# Side-chain swaps in a nanobody against LYR motif-containing protein 9

The target is LYR motif-containing protein 9.

Target sequence: MAPLPGAELVQTPLQLYRYLLRCCRQLPTKGIQEHYKHAVRQSFQVHSDEDNSERIQQIIKRAIEDADWIMNKYRKQN

Starting nanobody, numbered sequentially along the chain: QVQLQESGGGLVQAGGSLRLSCAASGRTSSIDYMGWFRQAPGKEREFVATVLWSRGSTVYADFVKGRFTLSRDNAKNMVYLQMNSLKPEDTAVYYCGASRGSYIFPEYELYDYWGQGTQVTVSS

Predicted complex (target, then binder):
Amino acid sequence: MAPLPGAELVQTPLQLYRYLLRCCRQLPTKGIQEHYKHAVRQSFQVHSDEDNSERIQQIIKRAIEDADWIMNKYRKQN
Amino acid sequence: QVQLQESGGGLVQAGGSLRLSCAASGRTSSIDYMGWFRQAPGKEREFVATVLWSRGSTVYADFVKGRFTLSRDNAKNMVYLQMNSLKPEDTAVYYCGASRGSYIFPEYELYDYWGQGTQVTVSS
Repeated sequence: MAPLPGAELVQTPLQLYRYLLRCCRQLPTKGIQEHYKHAVRQSFQVHSDEDNSERIQQIIKRAIEDADWIMNKYRKQN
Repeated sequence: QVQLQESGGGLVQAGGSLRLSCAASGRTSSIDYMGWFRQAPGKEREFVATVLWSRGSTVYADFVKGRFTLSRDNAKNMVYLQMNSLKPEDTAVYYCGASRGSYIFPEYELYDYWGQGTQVTVSS
């Protein structure tokens, strides 16, 4: 389950990029935010030439799951 | 159902070079990313480099700074890490890891398959 609103609306690589950057801004320190923003930018470049619709949707689904995992790692609340 | 086997580790003098290899076997069609992490004593496993299997695009950790080059051989299901200009701080166990699709995040917990590791020791 994604921690931020709008995850269910992500259908394109650009929408994924914007969503992931929104997730990064919720991370607890500027250093951690910049670390993950860098990772997101590099991943976008790596996938920028994907054109198979099914493959794009698989990438999006997994990326949202992984982002949720990262957000929960840093959310550590009682 | 995916097995990864590293090789090529060893002892080398500072400034020297080593080439690590990782062979993947089993259901390798499920792999999207394959690459390297390393773990020094008392430290957490850290990202080194990864390649998108289907296209060959590579991502490197910042500390690499052009010293390491990741390459692949799709026909043999191999990745290689050429490590040049080695420094004592590069001493670590190097692990080959593989992931089944995602944006590349440098978290080792998000990789799905791992090798046993190969020791790299750089002496001064």

All structures and changes in binding described here are computed predictions, not measurements.

## 1. Tyr103→Lys

Binder Tyr103, in CDR3, rests against the target's Leu16, Leu20, Ser43, His47, Ile59 and Ala63. With lysine there, predicted binding is about the same, and the starting design remains the baseline.

The variant has no reliable pose, so its contacts are unknown. A tie with such an uncertain structure is weak evidence that a charge suits this largely nonpolar patch.

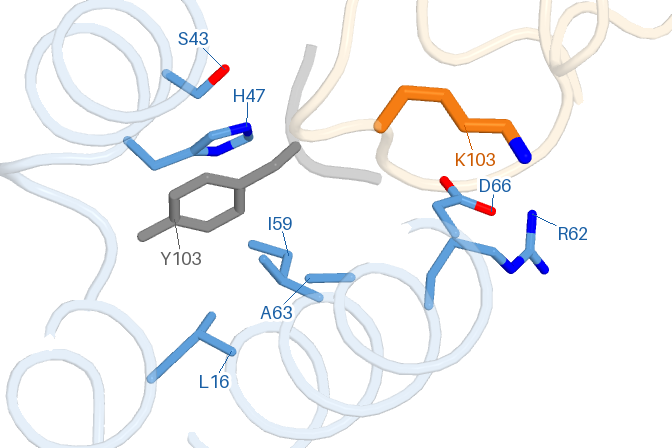
Tyr103→Lys near target Leu16, His47, Ile59 and Ala63, with the old side chain gray, the new one orange and target residues blue. Each close-up shows one of several predicted models, with close polar atoms joined by dashes; the text goes by what most predictions agree on, which may be fewer bonds.

## 2. Val59→Ile and Ile104→Asn

In CDR2, binder Val59 touches target Gln42. In CDR3, Ile104 hydrogen-bonds through its backbone to target Ser43. The double variant is predicted to bind much more tightly and becomes the baseline.

Both contacts persist, while nearby packing rearranges: binder Arg55 moves onto target Val46, and binder Ser102 onto target His47. Isoleucine may fill the space beside Gln42 better, and asparagine may suit a position with no evident hydrophobic partner. Neither swap is tested alone, so the credit cannot be divided.

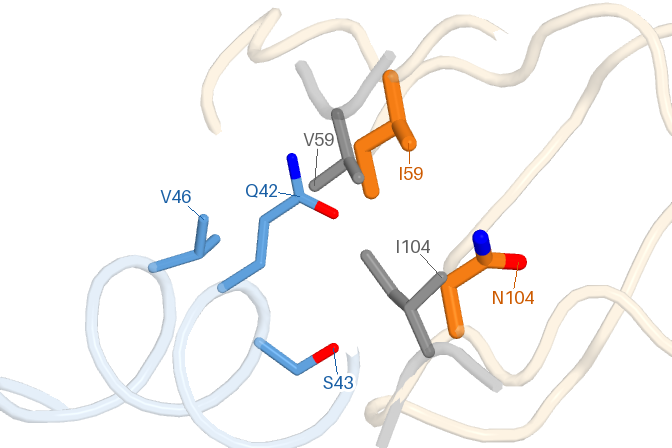
Val59→Ile and Ile104→Asn with target Gln42, Ser43 and Val46.

## 3. Tyr103→Gly and Pro106→Tyr

In the new baseline, Tyr103 sits in a pocket formed by target Leu16, Leu20, Val40, Ser43, Phe44, Ile59 and Ala63. Binder Pro106 only grazes target His35. Together these swaps give much weaker predicted binding, and both are dropped.

No dependable pose emerges. Glycine would empty the pocket, and losing proline could loosen the loop, so either swap or both may be responsible.

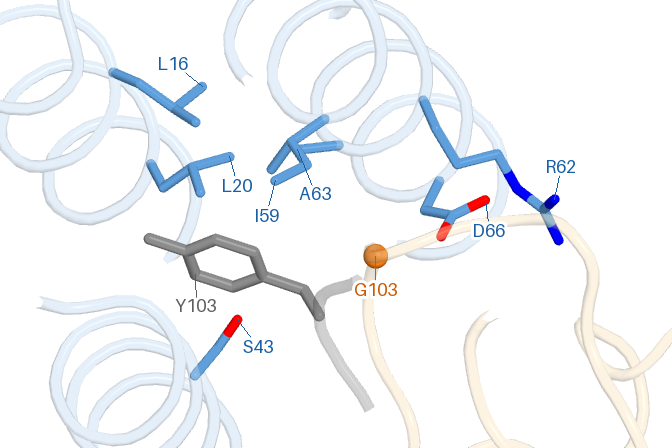
Tyr103→Gly, one of the two swaps, with target Leu16, Leu20, Ile59 and Ala63.

## 4. Tyr103→Ile and Phe105→Ser

Two CDR3 rings are replaced: Tyr103 in its pocket, and Phe105, which lies against target Val40, Asp66 and Ile70. The variant is predicted to bind more weakly, so the baseline stands.

The pose shifts. Ile103 reaches only target Leu20, Ala39 and Ala63, Ser105 hydrogen-bonds to target Tyr36, and binder Asn104 loses its backbone bond to target Ser43. The new polar contact probably cannot repay the lost aromatic packing, though each swap's share is unknown.

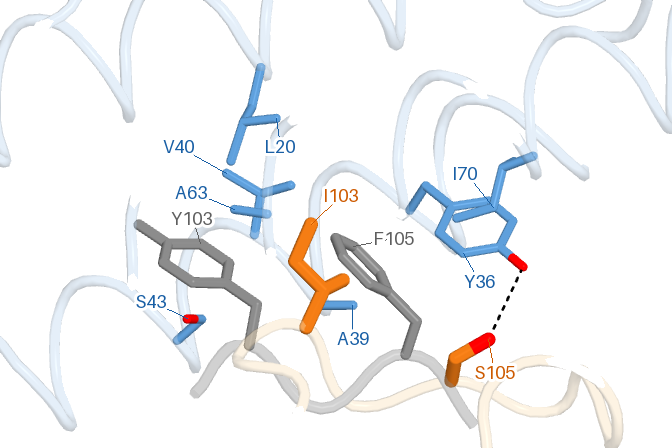
Tyr103→Ile and Phe105→Ser among target Leu20, Tyr36, Ala39, Val40, Ala63 and Ile70.

## 5. Tyr103→Asp

Here a short acid replaces the ring that contacts target Leu16, Leu20 and Phe44. Predicted binding becomes much weaker, and tyrosine stays.

The variant cannot be placed with confidence. A plausible reading is that aspartate fills little of the pocket and pays heavily to shed water among nonpolar side chains.

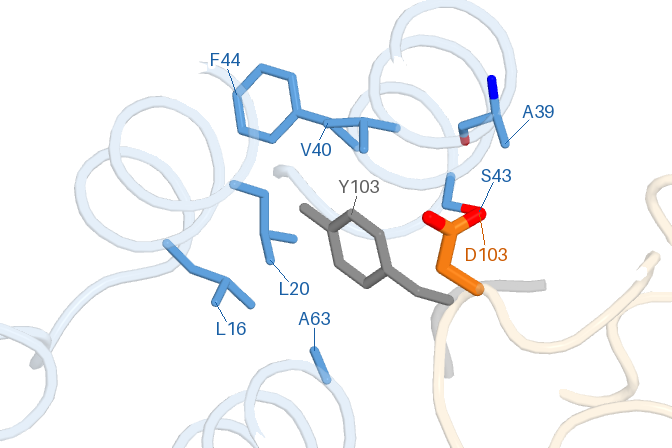
Tyr103→Asp, laid onto the earlier design's pose, with target Leu16, Leu20, Val40 and Phe44.

## 6. Asp112→Thr

Binder Asp112, near the end of CDR3, forms a salt bridge with target Arg62. The swap leaves predicted binding essentially unchanged and is not adopted.

Thr112 makes no lasting contact with the target. Elsewhere, binder Tyr33 gains a hydrogen bond to target His47, and binder Arg55 a salt bridge to target Glu50. These may compensate, or the original bridge may be worth little, as is common for ion pairs exposed to water.

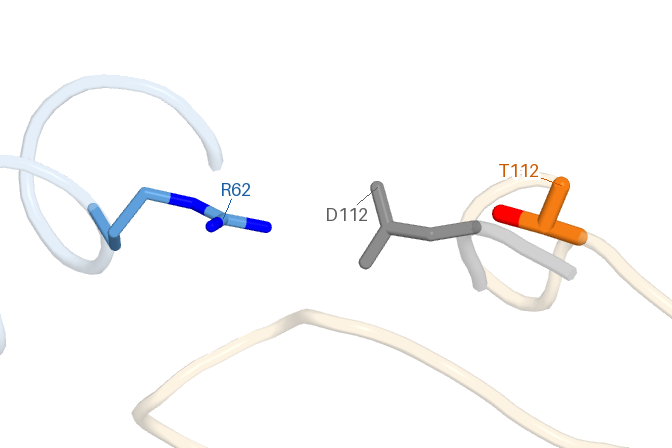
Asp112→Thr beside target Arg62.

## 7. Tyr103→Pro

Proline takes the place of the ring held between target Leu20, Phe44, Ile59 and their neighbors. This variant is predicted to bind more weakly and is set aside.

Pro103 touches only target Arg62, and binder Ser102 loses its backbone hydrogen bond to target His47. Proline probably both vacates the pocket and bends the adjoining backbone.

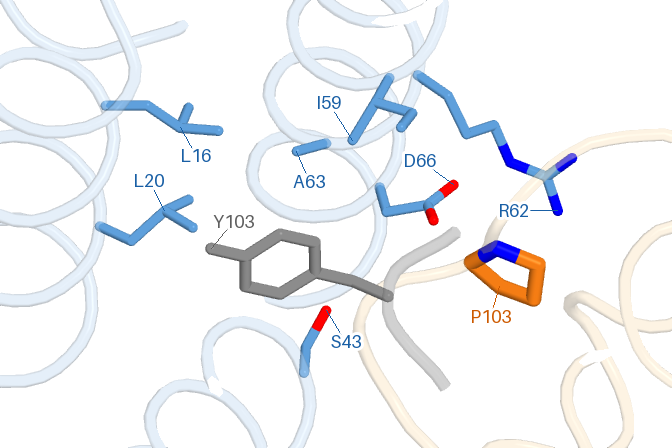
Tyr103→Pro with target Leu16, Leu20, Ile59, Arg62 and Ala63.

## 8. Phe105→Leu

Binder Phe105 spans target Val40, Asp66 and Ile70. With leucine, the nanobody is predicted to bind much more weakly, so phenylalanine is retained.

Leu105 keeps Asp66 and Ile70 but no longer reaches Val40. The reach and flat face of the ring seem to matter beyond simple hydrophobicity. Size alone is not the explanation, since the double variant with Ser105 loses less, albeit in a shifted pose.

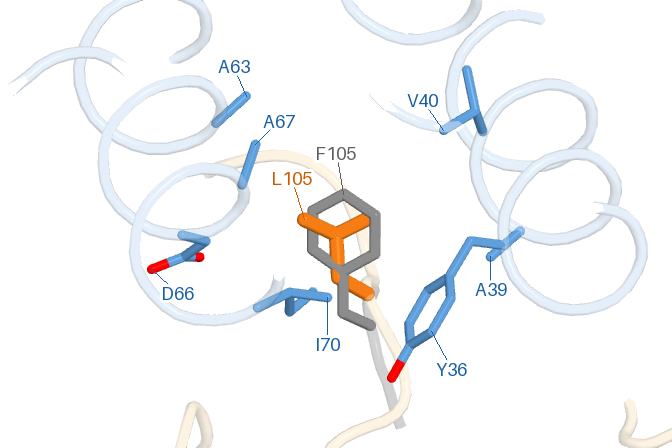
Phe105→Leu with target Tyr36, Val40, Asp66 and Ile70.

## 9. Tyr103→Arg

A long, positive side chain replaces the tyrosine lying against target Leu16, Leu20 and Ala63. The prediction is for much weaker binding, and the baseline holds.

There is no trustworthy pose. Arginine may fit the nonpolar pocket poorly, but charge is an incomplete explanation, because lysine ties with tyrosine in the starting design. The different baselines and uncertain structures leave that contrast unresolved.

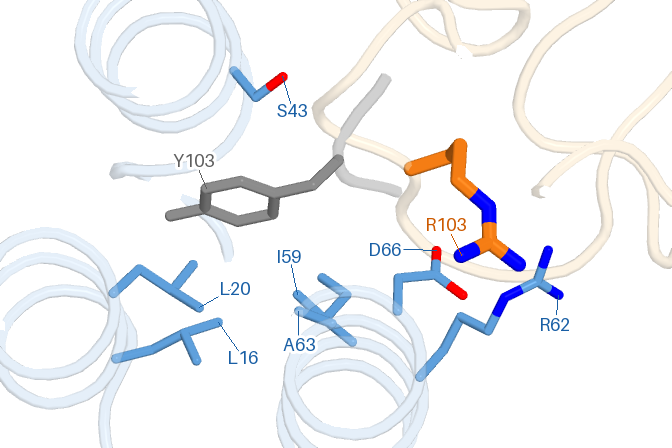
Tyr103→Arg, laid onto the earlier design's pose, with target Leu16, Leu20, Ile59, Arg62 and Ala63.

## 10. Leu110→Ala

Binder Leu110, in CDR3, nestles against target Asp66, Trp69 and Ile70, and its backbone hydrogen-bonds to target Arg62. Alanine is predicted to bind much more weakly and is not kept.

The pose again becomes uncertain. A methyl group probably cannot cover the Trp69 and Ile70 surface, which would leave this part of the loop poorly anchored.

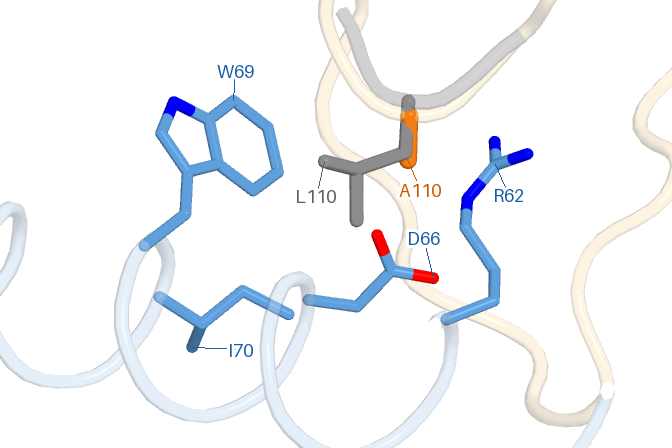
Leu110→Ala with target Arg62, Asp66, Trp69 and Ile70.

## 11. Glu107→Asp

Glu107, in the binder's CDR3, hydrogen-bonds to target Tyr36, touches Trp69 and forms a salt bridge with Lys73. The shorter acid is predicted to bind more tightly, and this variant becomes the baseline.

Asp107 preserves all of these interactions and also packs against Tyr36. With one less methylene, it may hold the carboxylate in place at a smaller cost in flexibility. Binder Tyr33 also gains a hydrogen bond to target His47, and binder Arg55 a bridge to target Glu50, but these appear in variants that do not improve too.

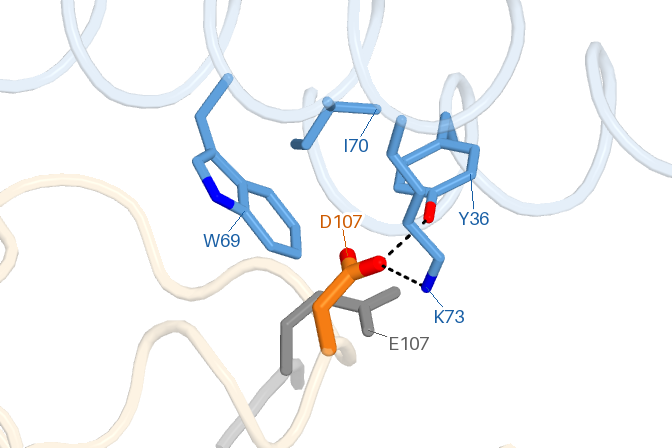
Glu107→Asp with target Tyr36, Trp69, Ile70 and Lys73.

## 12. Tyr103→Pro with Asp107 in place

In this baseline, Tyr103 occupies the same pocket and also touches target His47. Proline again yields weaker predicted binding, and tyrosine remains.

Pro103 contacts only target Arg62. Binder Ser102 loses its bonds to target His47 and to the backbone of target Ile59, while finding a new one to target Arg55. The repeat suggests that local rearrangement cannot make up for an empty pocket.

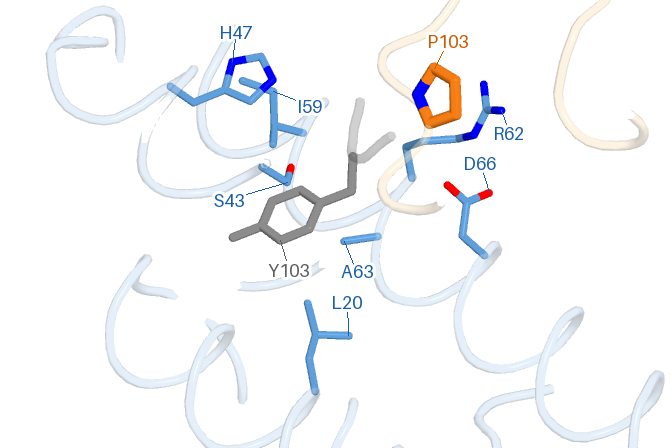
Tyr103→Pro with target Leu20, His47, Ile59, Arg62 and Ala63.

## 13. Pro106→Thr

Binder Pro106 now rests on target His35 and Tyr36. The threonine variant is predicted to bind much more weakly and is discarded.

Thr106 hydrogen-bonds to His35 but leaves Tyr36. The backbone bond to target Ser43 passes from binder Asn104 to Tyr103, and binder Tyr33 loses its bond to target His47. These changes suggest that proline holds CDR3 in shape, a service worth more than an added hydrogen bond.

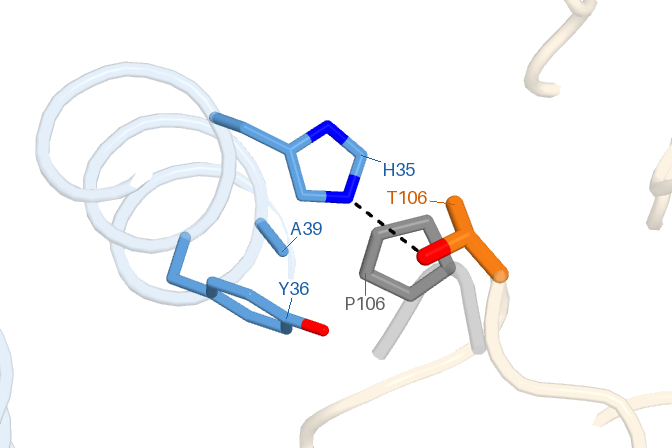
Pro106→Thr with target His35, Tyr36 and Ala39.

## 14. Gly101→Asp

Gly101, in the binder's CDR3, makes only glancing contact with target Arg62 and Asp66. Predicted binding is much weaker with aspartate, so glycine stays.

Asp101 scarcely touches those residues either, but binder Ser102 loses its hydrogen bonds to the backbone of target Ile59 and Ala63. Glycine may permit a backbone shape that positions Ser102. Repulsion from Asp66 could also contribute.

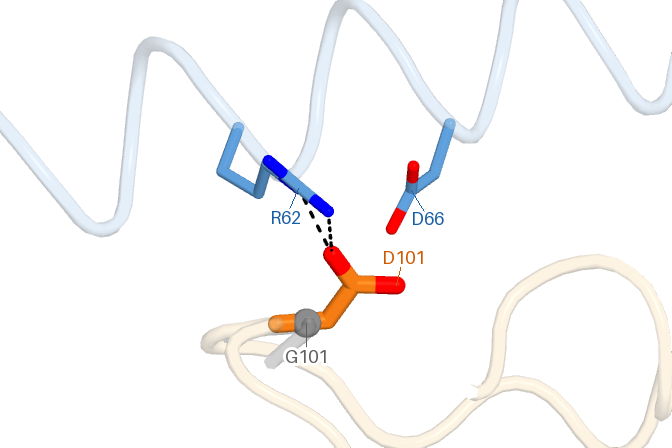
Gly101→Asp near target Arg62 and Asp66.

## 15. Asp107→Val

Binder Asp107 engages target Tyr36, Trp69 and Lys73. Valine is predicted to bind more weakly, leaving the baseline as it is.

Val107 keeps only the packing on Trp69, since it can form neither the hydrogen bond to Tyr36 nor the salt bridge to Lys73. Taken with the glutamate comparison, this points to a site that prefers a short acid.

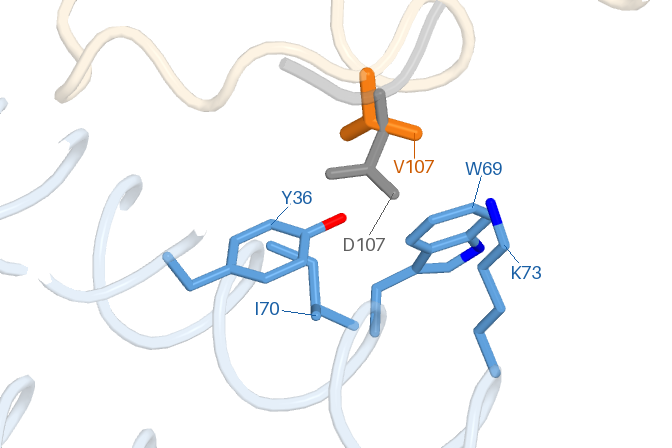
Asp107→Val with target Tyr36, Trp69, Ile70 and Lys73.

## 16. Leu110→Phe

A ring replaces the binder leucine that lies on target Asp66, Trp69 and Ile70. The result is weaker predicted binding, and leucine is retained.

Phe110 touches the same residues, but binder Tyr103 loses contact with target Phe44. The extra bulk may nudge the loop out of its best seat. Since alanine fares poorly too, the site appears to prefer a medium-sized hydrophobic group.

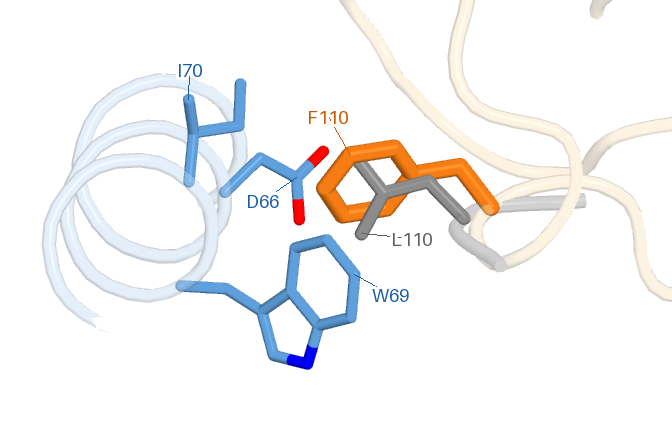
Leu110→Phe with target Asp66, Trp69 and Ile70.

## 17. Arg55→Thr and Tyr103→Pro

Binder Arg55, in CDR2, forms salt bridges with Asp49 and Glu50 in a target loop, while Tyr103 fills its pocket. This pair of swaps is predicted to bind much more weakly, and neither is carried forward.

Thr55 merely brushes target Val46, and Pro103 reaches only target Leu20, Ser43 and Ala63. The loss exceeds that of proline alone on the same baseline, suggesting that the salt bridges contribute, although proline also sits differently here.

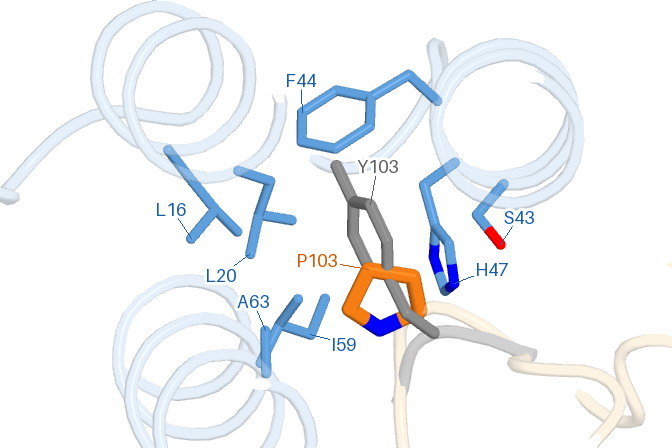
Tyr103→Pro, one of the two swaps, with target Leu16, Leu20, Ser43, Phe44 and Ala63.

## 18. Asp32→Glu

Binder Asp32, in CDR1, forms a salt bridge with the target's Arg55. The glutamate variant is predicted to bind much more tightly and becomes the baseline.

Glu32 makes the same bridge, and no other contact changes, so the contacts do not explain the size of the gain. The longer side chain may simply meet the arginine with better geometry.

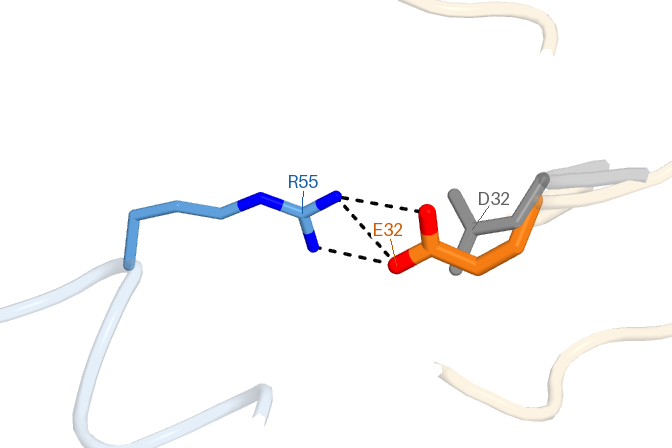
Asp32→Glu beside target Arg55.

## The best design

The best design carries Asp32→Glu, Val59→Ile, Ile104→Asn and Glu107→Asp. It is predicted to bind much more tightly than the starting nanobody, and its interface is modelled with confidence.

Final sequence: QVQLQESGGGLVQAGGSLRLSCAASGRTSSIEYMGWFRQAPGKEREFVATVLWSRGSTIYADFVKGRFTLSRDNAKNMVYLQMNSLKPEDTAVYYCGASRGSYNFPDYELYDYWGQGTQVTVSS

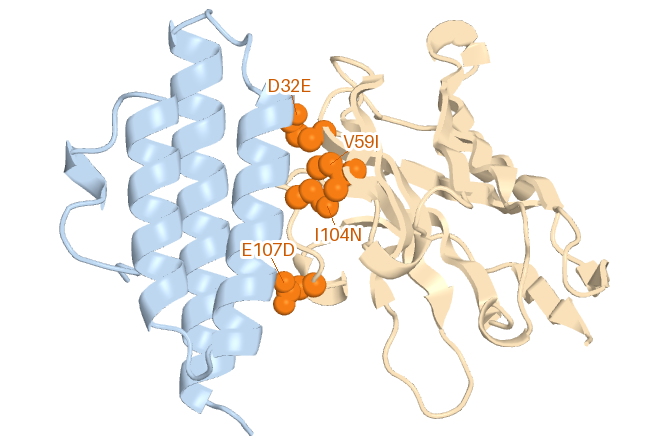
The final complex, with the target pale blue, the binder pale orange and the side chains that differ from the start as orange spheres.

## What this target wants from a binder

The predictions favor a CDR3 that lays well-fitted hydrophobic groups on the target's helices. Binder Tyr103 fills the pocket around target Leu16, Leu20, Val40, Phe44, Ile59 and Ala63, and no replacement tried improves on it. Phe105 supplies a ring against target Asp66 and Ile70, and Leu110 a medium-sized aliphatic group against target Trp69 and Ile70. Binder Gly101 and Pro106 appear to maintain the loop shape that presents them.

Around this core, the predictions favor complementary charges of the right length: glutamate at binder position 32 for target Arg55, aspartate at 107 for target Tyr36 and Lys73, and probably arginine at 55 for target Asp49 and Glu50. Binder Ile59 and Asn104 are favored as a pair, whereas the bridge from binder Asp112 seems dispensable.

The predictions argue against emptying the Tyr103 pocket or placing aspartate or arginine in it, shrinking Phe105, making Leu110 smaller or bulkier, removing the acid at 107, and replacing the loop's Gly101 or Pro106.